# Side-chain changes in a minibinder for an Actinomycetes acyltransferase

The target was an acyltransferase from Actinomycetes.

Target sequence: MTVGEDCRILSYQVSAEPWLVTIGDGVTVSSDVLFITHDGAGWLFRDRSTGDRAYRYAPISIGRDCFIGARAVLMPGVRVGDGSVIAAGSVVHRSVPAGVIVGGNPARIISTTDAFARKVGSWRRTTDQRGKTYRDRVDSIVDNHFLPDLVPPDR

Starting binder sequence: NEIIDQLQKDLSKLQSLLEKMQKNGFSEKDFQKVLAIIAEVKAAQAAAHQAEGLLTPAEEKEINELYKRVFIVVMEINALDYAHNN

All structures and binding outcomes described here were predicted by computation, and none was measured.

## 1. E52Q, K61R and Y82H

The first candidate combined E52Q, K61R and Y82H. The binder's loop residue E52 had made a backbone hydrogen bond with target R137. On helix 3, K61 had grazed target D6, and Y82 had rested on target A16.

Together, these changes were expected to raise affinity, and the candidate became the working design. Q52 only brushed target Q129 and R137, R61 had no lasting contact, and H82 stayed on target A16. The binder shifted, bringing its I38 against target Y12 and its H49 and Q50 against target Y134, while its N1 and Q6 lost their contacts. The repositioning may explain the gain, but no single change could be credited.

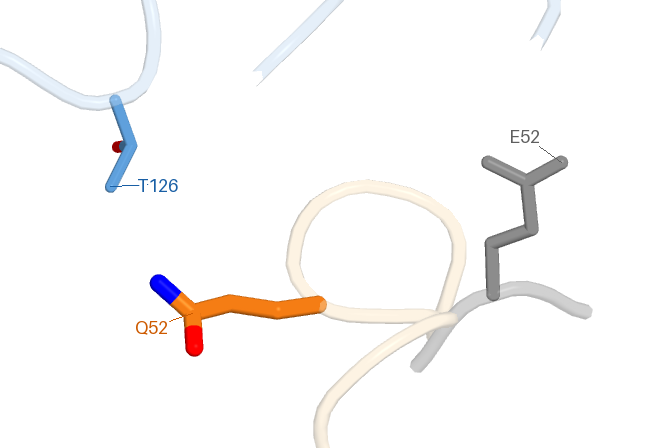
E52Q near target T126, with the old binder laid onto the new pose, the old side chain gray, the new one orange and the target residue blue. These views use one predicted model apiece and draw its polar contacts as dashes; the text follows the consensus of the predictions, so the two can differ.

## 2. M75W

M75W replaced a helix 3 methionine that lay against target M1, V14 and P18.

According to the prediction, this made the binder no better or worse at holding the target, so M75 stayed. Tryptophan kept those partners and also reached target S15, V21 and F35, while binder F71 replaced I38 against target Y12. The cost of accommodating the large ring may have offset the added contact.

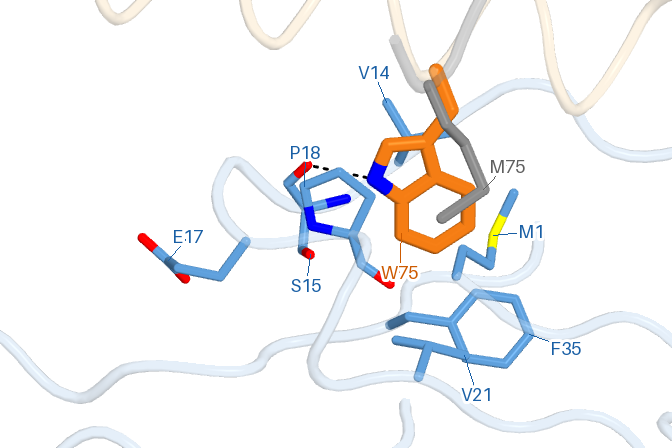
M75W among target M1, V14, S15, E17, P18, V21 and F35.

## 3. Q50D, N64Q and H82Y

This candidate carried Q50D, N64Q and H82Y. On helix 2, Q50 had touched target Y134 and made a backbone hydrogen bond with target R137. On helix 3, N64 had leaned on target R8, and H82 on target A16.

In silico, the variant's affinity declined sharply relative to the working design, and it was dropped. No reliable pose emerged, so new contacts could not be read. Since the starting binder had tolerated Y82, the new charge at 50 or the longer amide at 64 seemed likelier causes, though neither was tested alone.

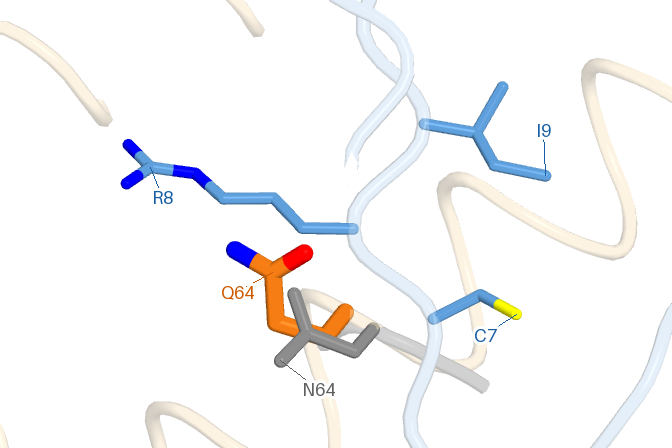
N64Q beside target C7, R8 and I9.

## 4. E2D and D30L

E2D shortened an acidic side chain on helix 1, and D30L replaced another with a hydrophobic one on helix 2. Neither old residue had touched the target consistently.

The binder bearing both was predicted to engage the target more tightly than the working design did, and it took over that role. D2 just reached target Y134, and L30 made no stable contact. The pose moved again, giving up the contacts of binder I38, H49 and Q50. Binder Q6 regained its hold on target L10, and binder K9 made a backbone hydrogen bond with target Y12. The benefit was probably indirect and could not be assigned to either change.

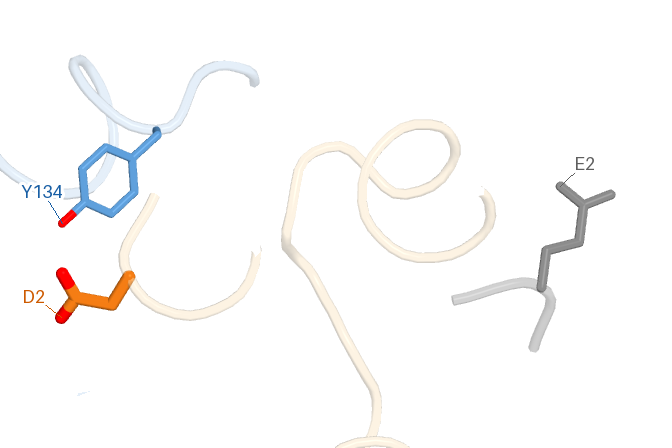
E2D near target Y134, with the old binder laid onto the new pose.

## 5. K9Q, Q52I and K68I

K9Q, Q52I and K68I each replaced a hydrogen-bonding binder residue. K9 and Q52 had made backbone bonds with target Y12 and R137, respectively. On helix 3, K68 had lain against target V3 and bonded to the backbone of target G4.

These changes were expected to lower affinity greatly and were not kept. The binder could not be placed with confidence. Isoleucine cannot donate a side-chain hydrogen bond as lysine does, which made K68I a plausible but unproven cause.

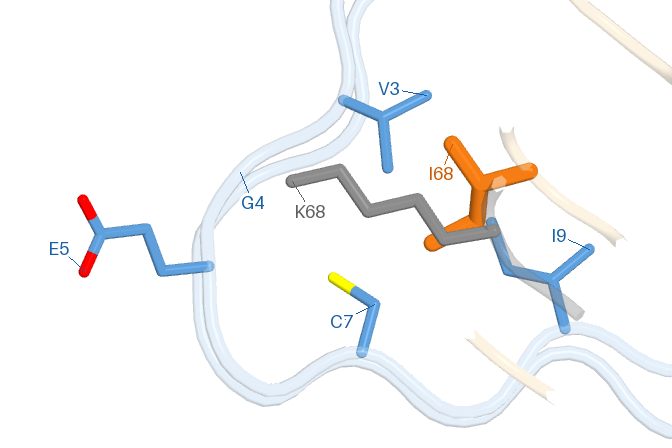
K68I beside target V3, G4, E5, C7 and I9.

## 6. Q6Y

Q6Y altered a helix 1 glutamine that had pressed against target L10 and hydrogen-bonded to its backbone.

According to the prediction, the binder became worse at holding the target, so Q6 stayed. Tyrosine still touched target L10 but made no bond to it. Binder K9 lost its bond with target Y12, and binder A79 left target W19, although binder D2 gained a salt bridge with target R8. A rigid ring probably could not position its polar group as flexible glutamine had.

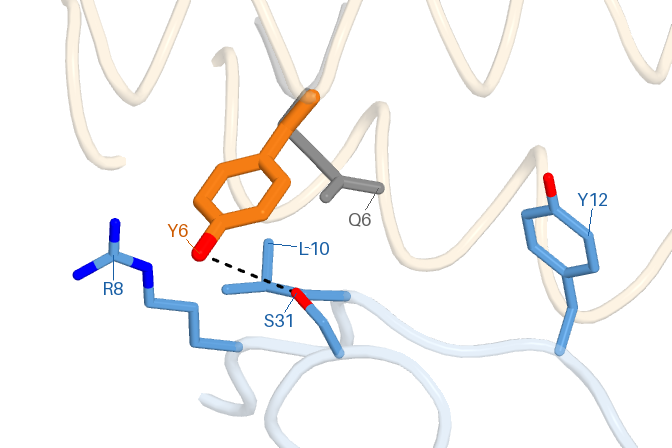
Q6Y with target R8, L10, Y12 and S31.

## 7. L54I

L54I swapped a loop leucine, in light contact with target R137, for its isomer.

The variant's computed affinity declined relative to the working design, which kept L54. Isoleucine settled against target T133 and R137, and binder K68 gained a bond to the backbone of target V3. However, binder Q52 lost its backbone bond with target R137. Isoleucine branches closer to the main chain and may have distorted the loop.

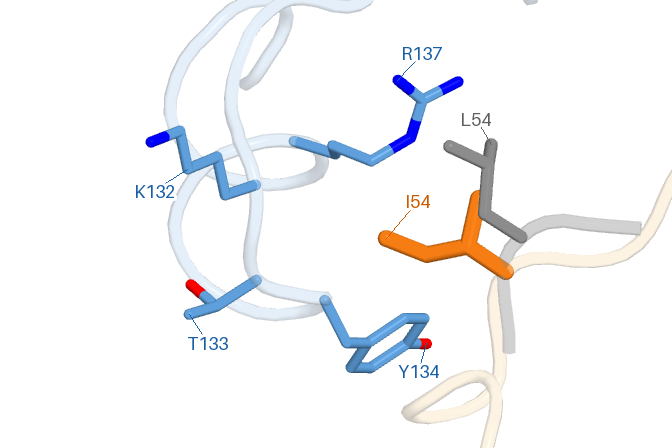
L54I beside target K132, T133, Y134 and R137.

## 8. K13R

K13R exchanged one positive side chain for another on helix 1, where lysine had rested on target Y12.

The binder bearing K13R was predicted to engage the target far less tightly than the working design did, and it was set aside. Arginine remained on target Y12, but binder K9 lost its backbone bond with that residue. The broad guanidinium group may have disturbed the local fit, though the contacts did not explain so large a drop.

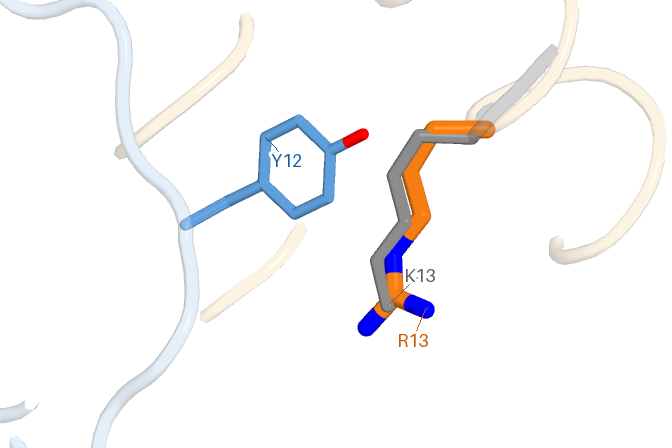
K13R next to target Y12.

## 9. I72F

I72F put an aromatic ring on helix 3, where isoleucine had only skimmed target M1 and V3.

This change was expected to lower affinity severely, and I72 was retained. The prediction gave no trustworthy pose. Light contact need not mean spare room, and phenylalanine may have been too bulky to let the helix seat.

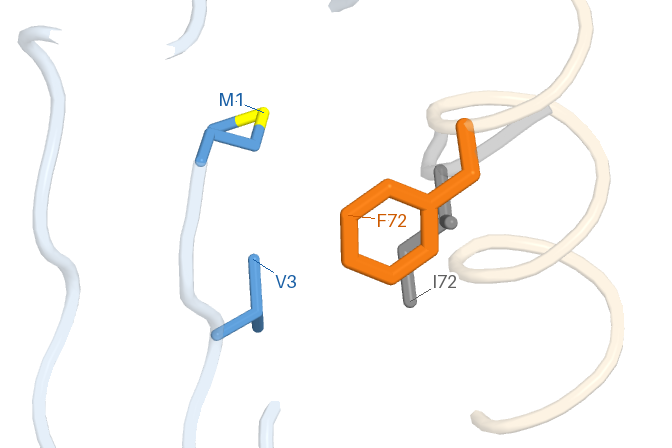
I72F near target M1 and V3.

## 10. Y67A and N86Q

Y67A removed a helix 3 ring that had lain across target R8 and L10. It came with N86Q at the binder's C-terminus, which had no regular target contact.

According to the prediction, the pair made the binder much worse at holding the target, and neither was carried forward. The bound arrangement became uncertain. Losing tyrosine's broad packing surface seemed the likelier cause, although the changes were not separated.

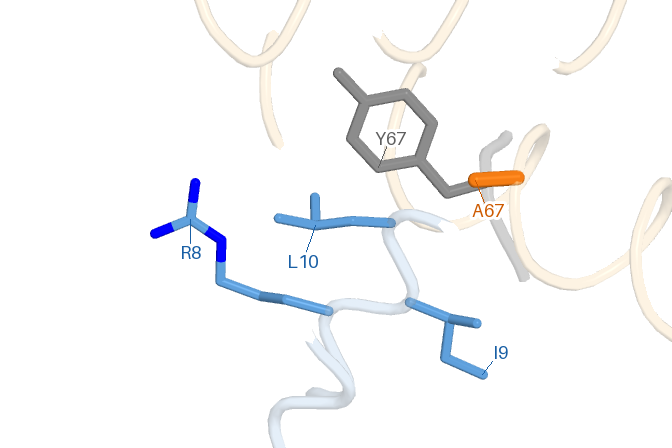
Y67A beside target R8, I9 and L10.

## 11. M75V

M75V placed a short, branched side chain on helix 3, where methionine now touched target M1, Y12, V14 and P18.

In silico, affinity improved greatly, and this candidate became the working design. Valine kept target M1, V14 and P18 but no longer reached Y12. That target tyrosine gained a hydrogen bond with binder Q6, plus packing and a backbone bond with binder D10. In exchange, binder Q6 lost its bond to target L10, binder K9 its bond to target Y12, and binder F71 its contact with target V3.

Compact valine may have covered the hydrophobic patch while letting helix 1 settle better around target Y12. Tryptophan had been neutral in an earlier working design, so the gain probably reflected a particular fit more than a general penalty on size.

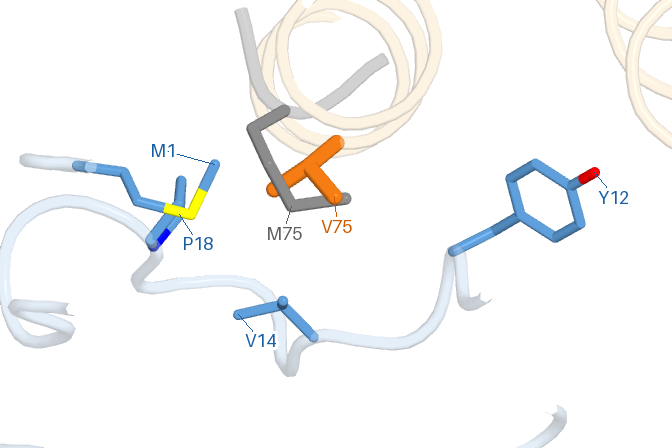
M75V among target M1, Y12, V14 and P18.

## 12. K13E

K13E reversed the charge of the helix 1 residue lying on target Y12.

The binder bearing K13E was modelled as engaging the target about as tightly as the working design did, and K13 stayed. Glutamate still lay on target Y12, and binder F71 regained target V3. Positive charge thus appeared unnecessary here, suggesting that arginine's earlier penalty came from its shape, although that test had preceded M75V.

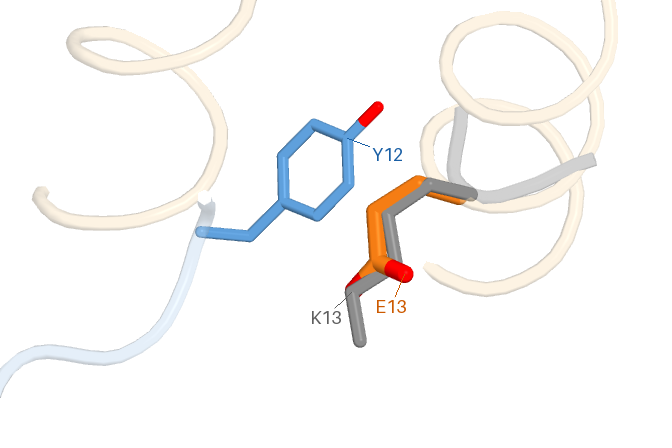
K13E next to target Y12.

## 13. K9R and K13E

This candidate paired K9R with K13E on helix 1. Binder K9 had been in faint contact with target Y12 and S31, while binder K13 had leaned on target Y12.

The two changes were expected to leave affinity intact, and the working design stood. R9 only brushed target Y12, and E13 preserved the packing there. The methylene groups common to lysine and glutamate probably supplied that contact.

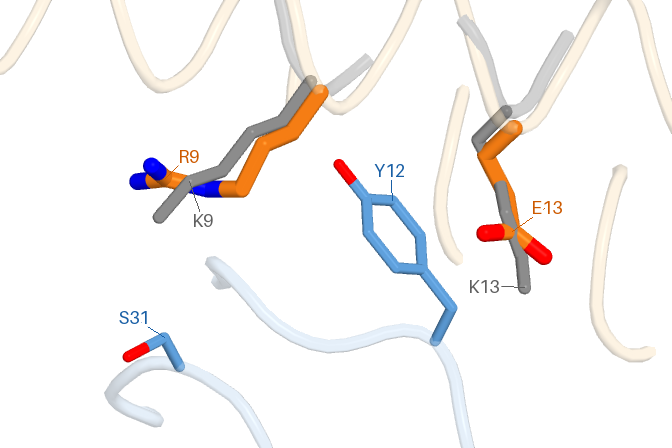
K13E and K9R near target Y12 and S31.

## 14. K9R

K9R was next made alone, replacing the helix 1 lysine that grazed target Y12 and S31.

According to the prediction, the binder held the target no better or worse, so K9 stayed. Arginine kept only a slight touch on target Y12, suggesting that this side chain contributed little in the current pose.

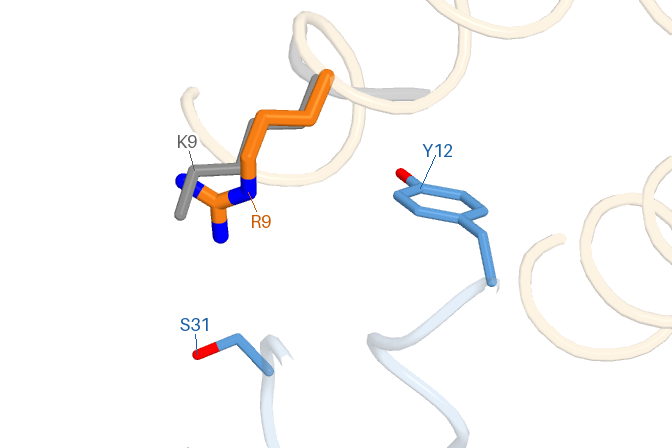
K9R near target Y12 and S31.

## 15. L54A

L54A trimmed the binder's loop leucine, which by now rested against target R137.

The variant's computed affinity was on par with the working design, which remained unchanged. Alanine scarcely reached target R137. Taken with L54I, this suggested that the loop's conformation mattered more than side-chain packing at this position.

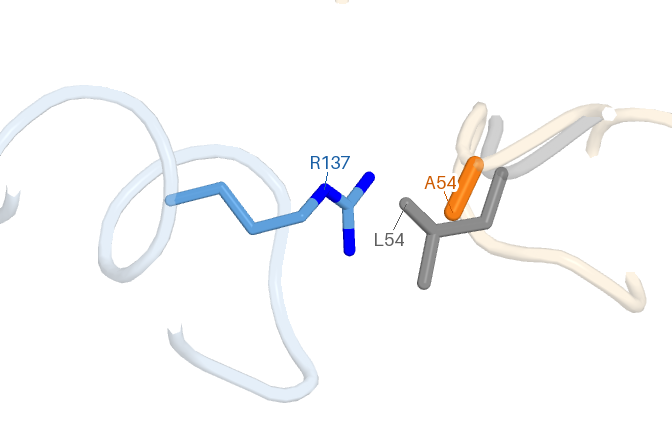
L54A beside target R137.

## The final design and what the target wants

The best design was candidate 11, which carried E2D, D30L, E52Q, K61R, M75V and Y82H. It was predicted to bind far better than the starting binder, with a confidently modelled interface.

Final binder sequence: NDIIDQLQKDLSKLQSLLEKMQKNGFSEKLFQKVLAIIAEVKAAQAAAHQAQGLLTPAEEREINELYKRVFIVVVEINALDHAHNN

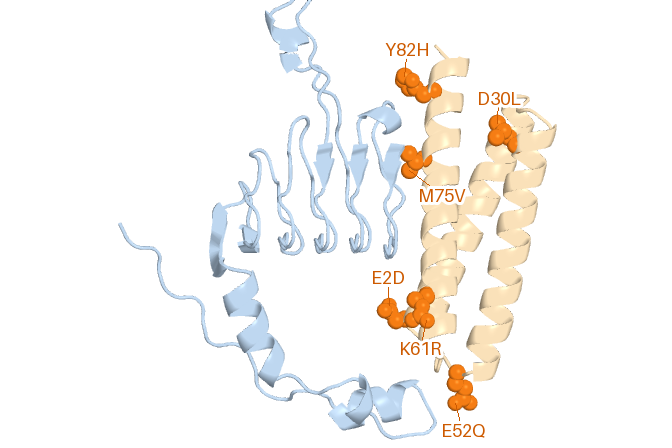
The final complex, with the target pale blue, the binder pale orange and side chains that differ from the start as orange spheres.

The predictions favored a largely hydrophobic face on binder helix 3, laid across the target's N-terminal region. Binder F71, never varied, sat centrally against target M1, I9, S11, Y12, V14 and I23. Nearby on the binder, compact valine was preferred at 75, and isoleucine over phenylalanine at 72. An aromatic Y67 on target L10 and a K68 bonding to the backbone of target G4 also looked worth keeping, though both were changed only in combinations. Binder E60 and N64 met target R8 through a salt bridge and packing, respectively.

On helix 1, the predictions favored hydrogen-bonding Q6 and D10 around target Y12, with lysine or glutamate at 13 and lysine or arginine at 9. In the binder's loop, they favored keeping Q52's backbone bond with target R137, with leucine or alanine at 54. They weighed against tyrosine at binder position 6, arginine at 13, isoleucine at 54 and phenylalanine at 72, and they did not reward extra contact for its own sake.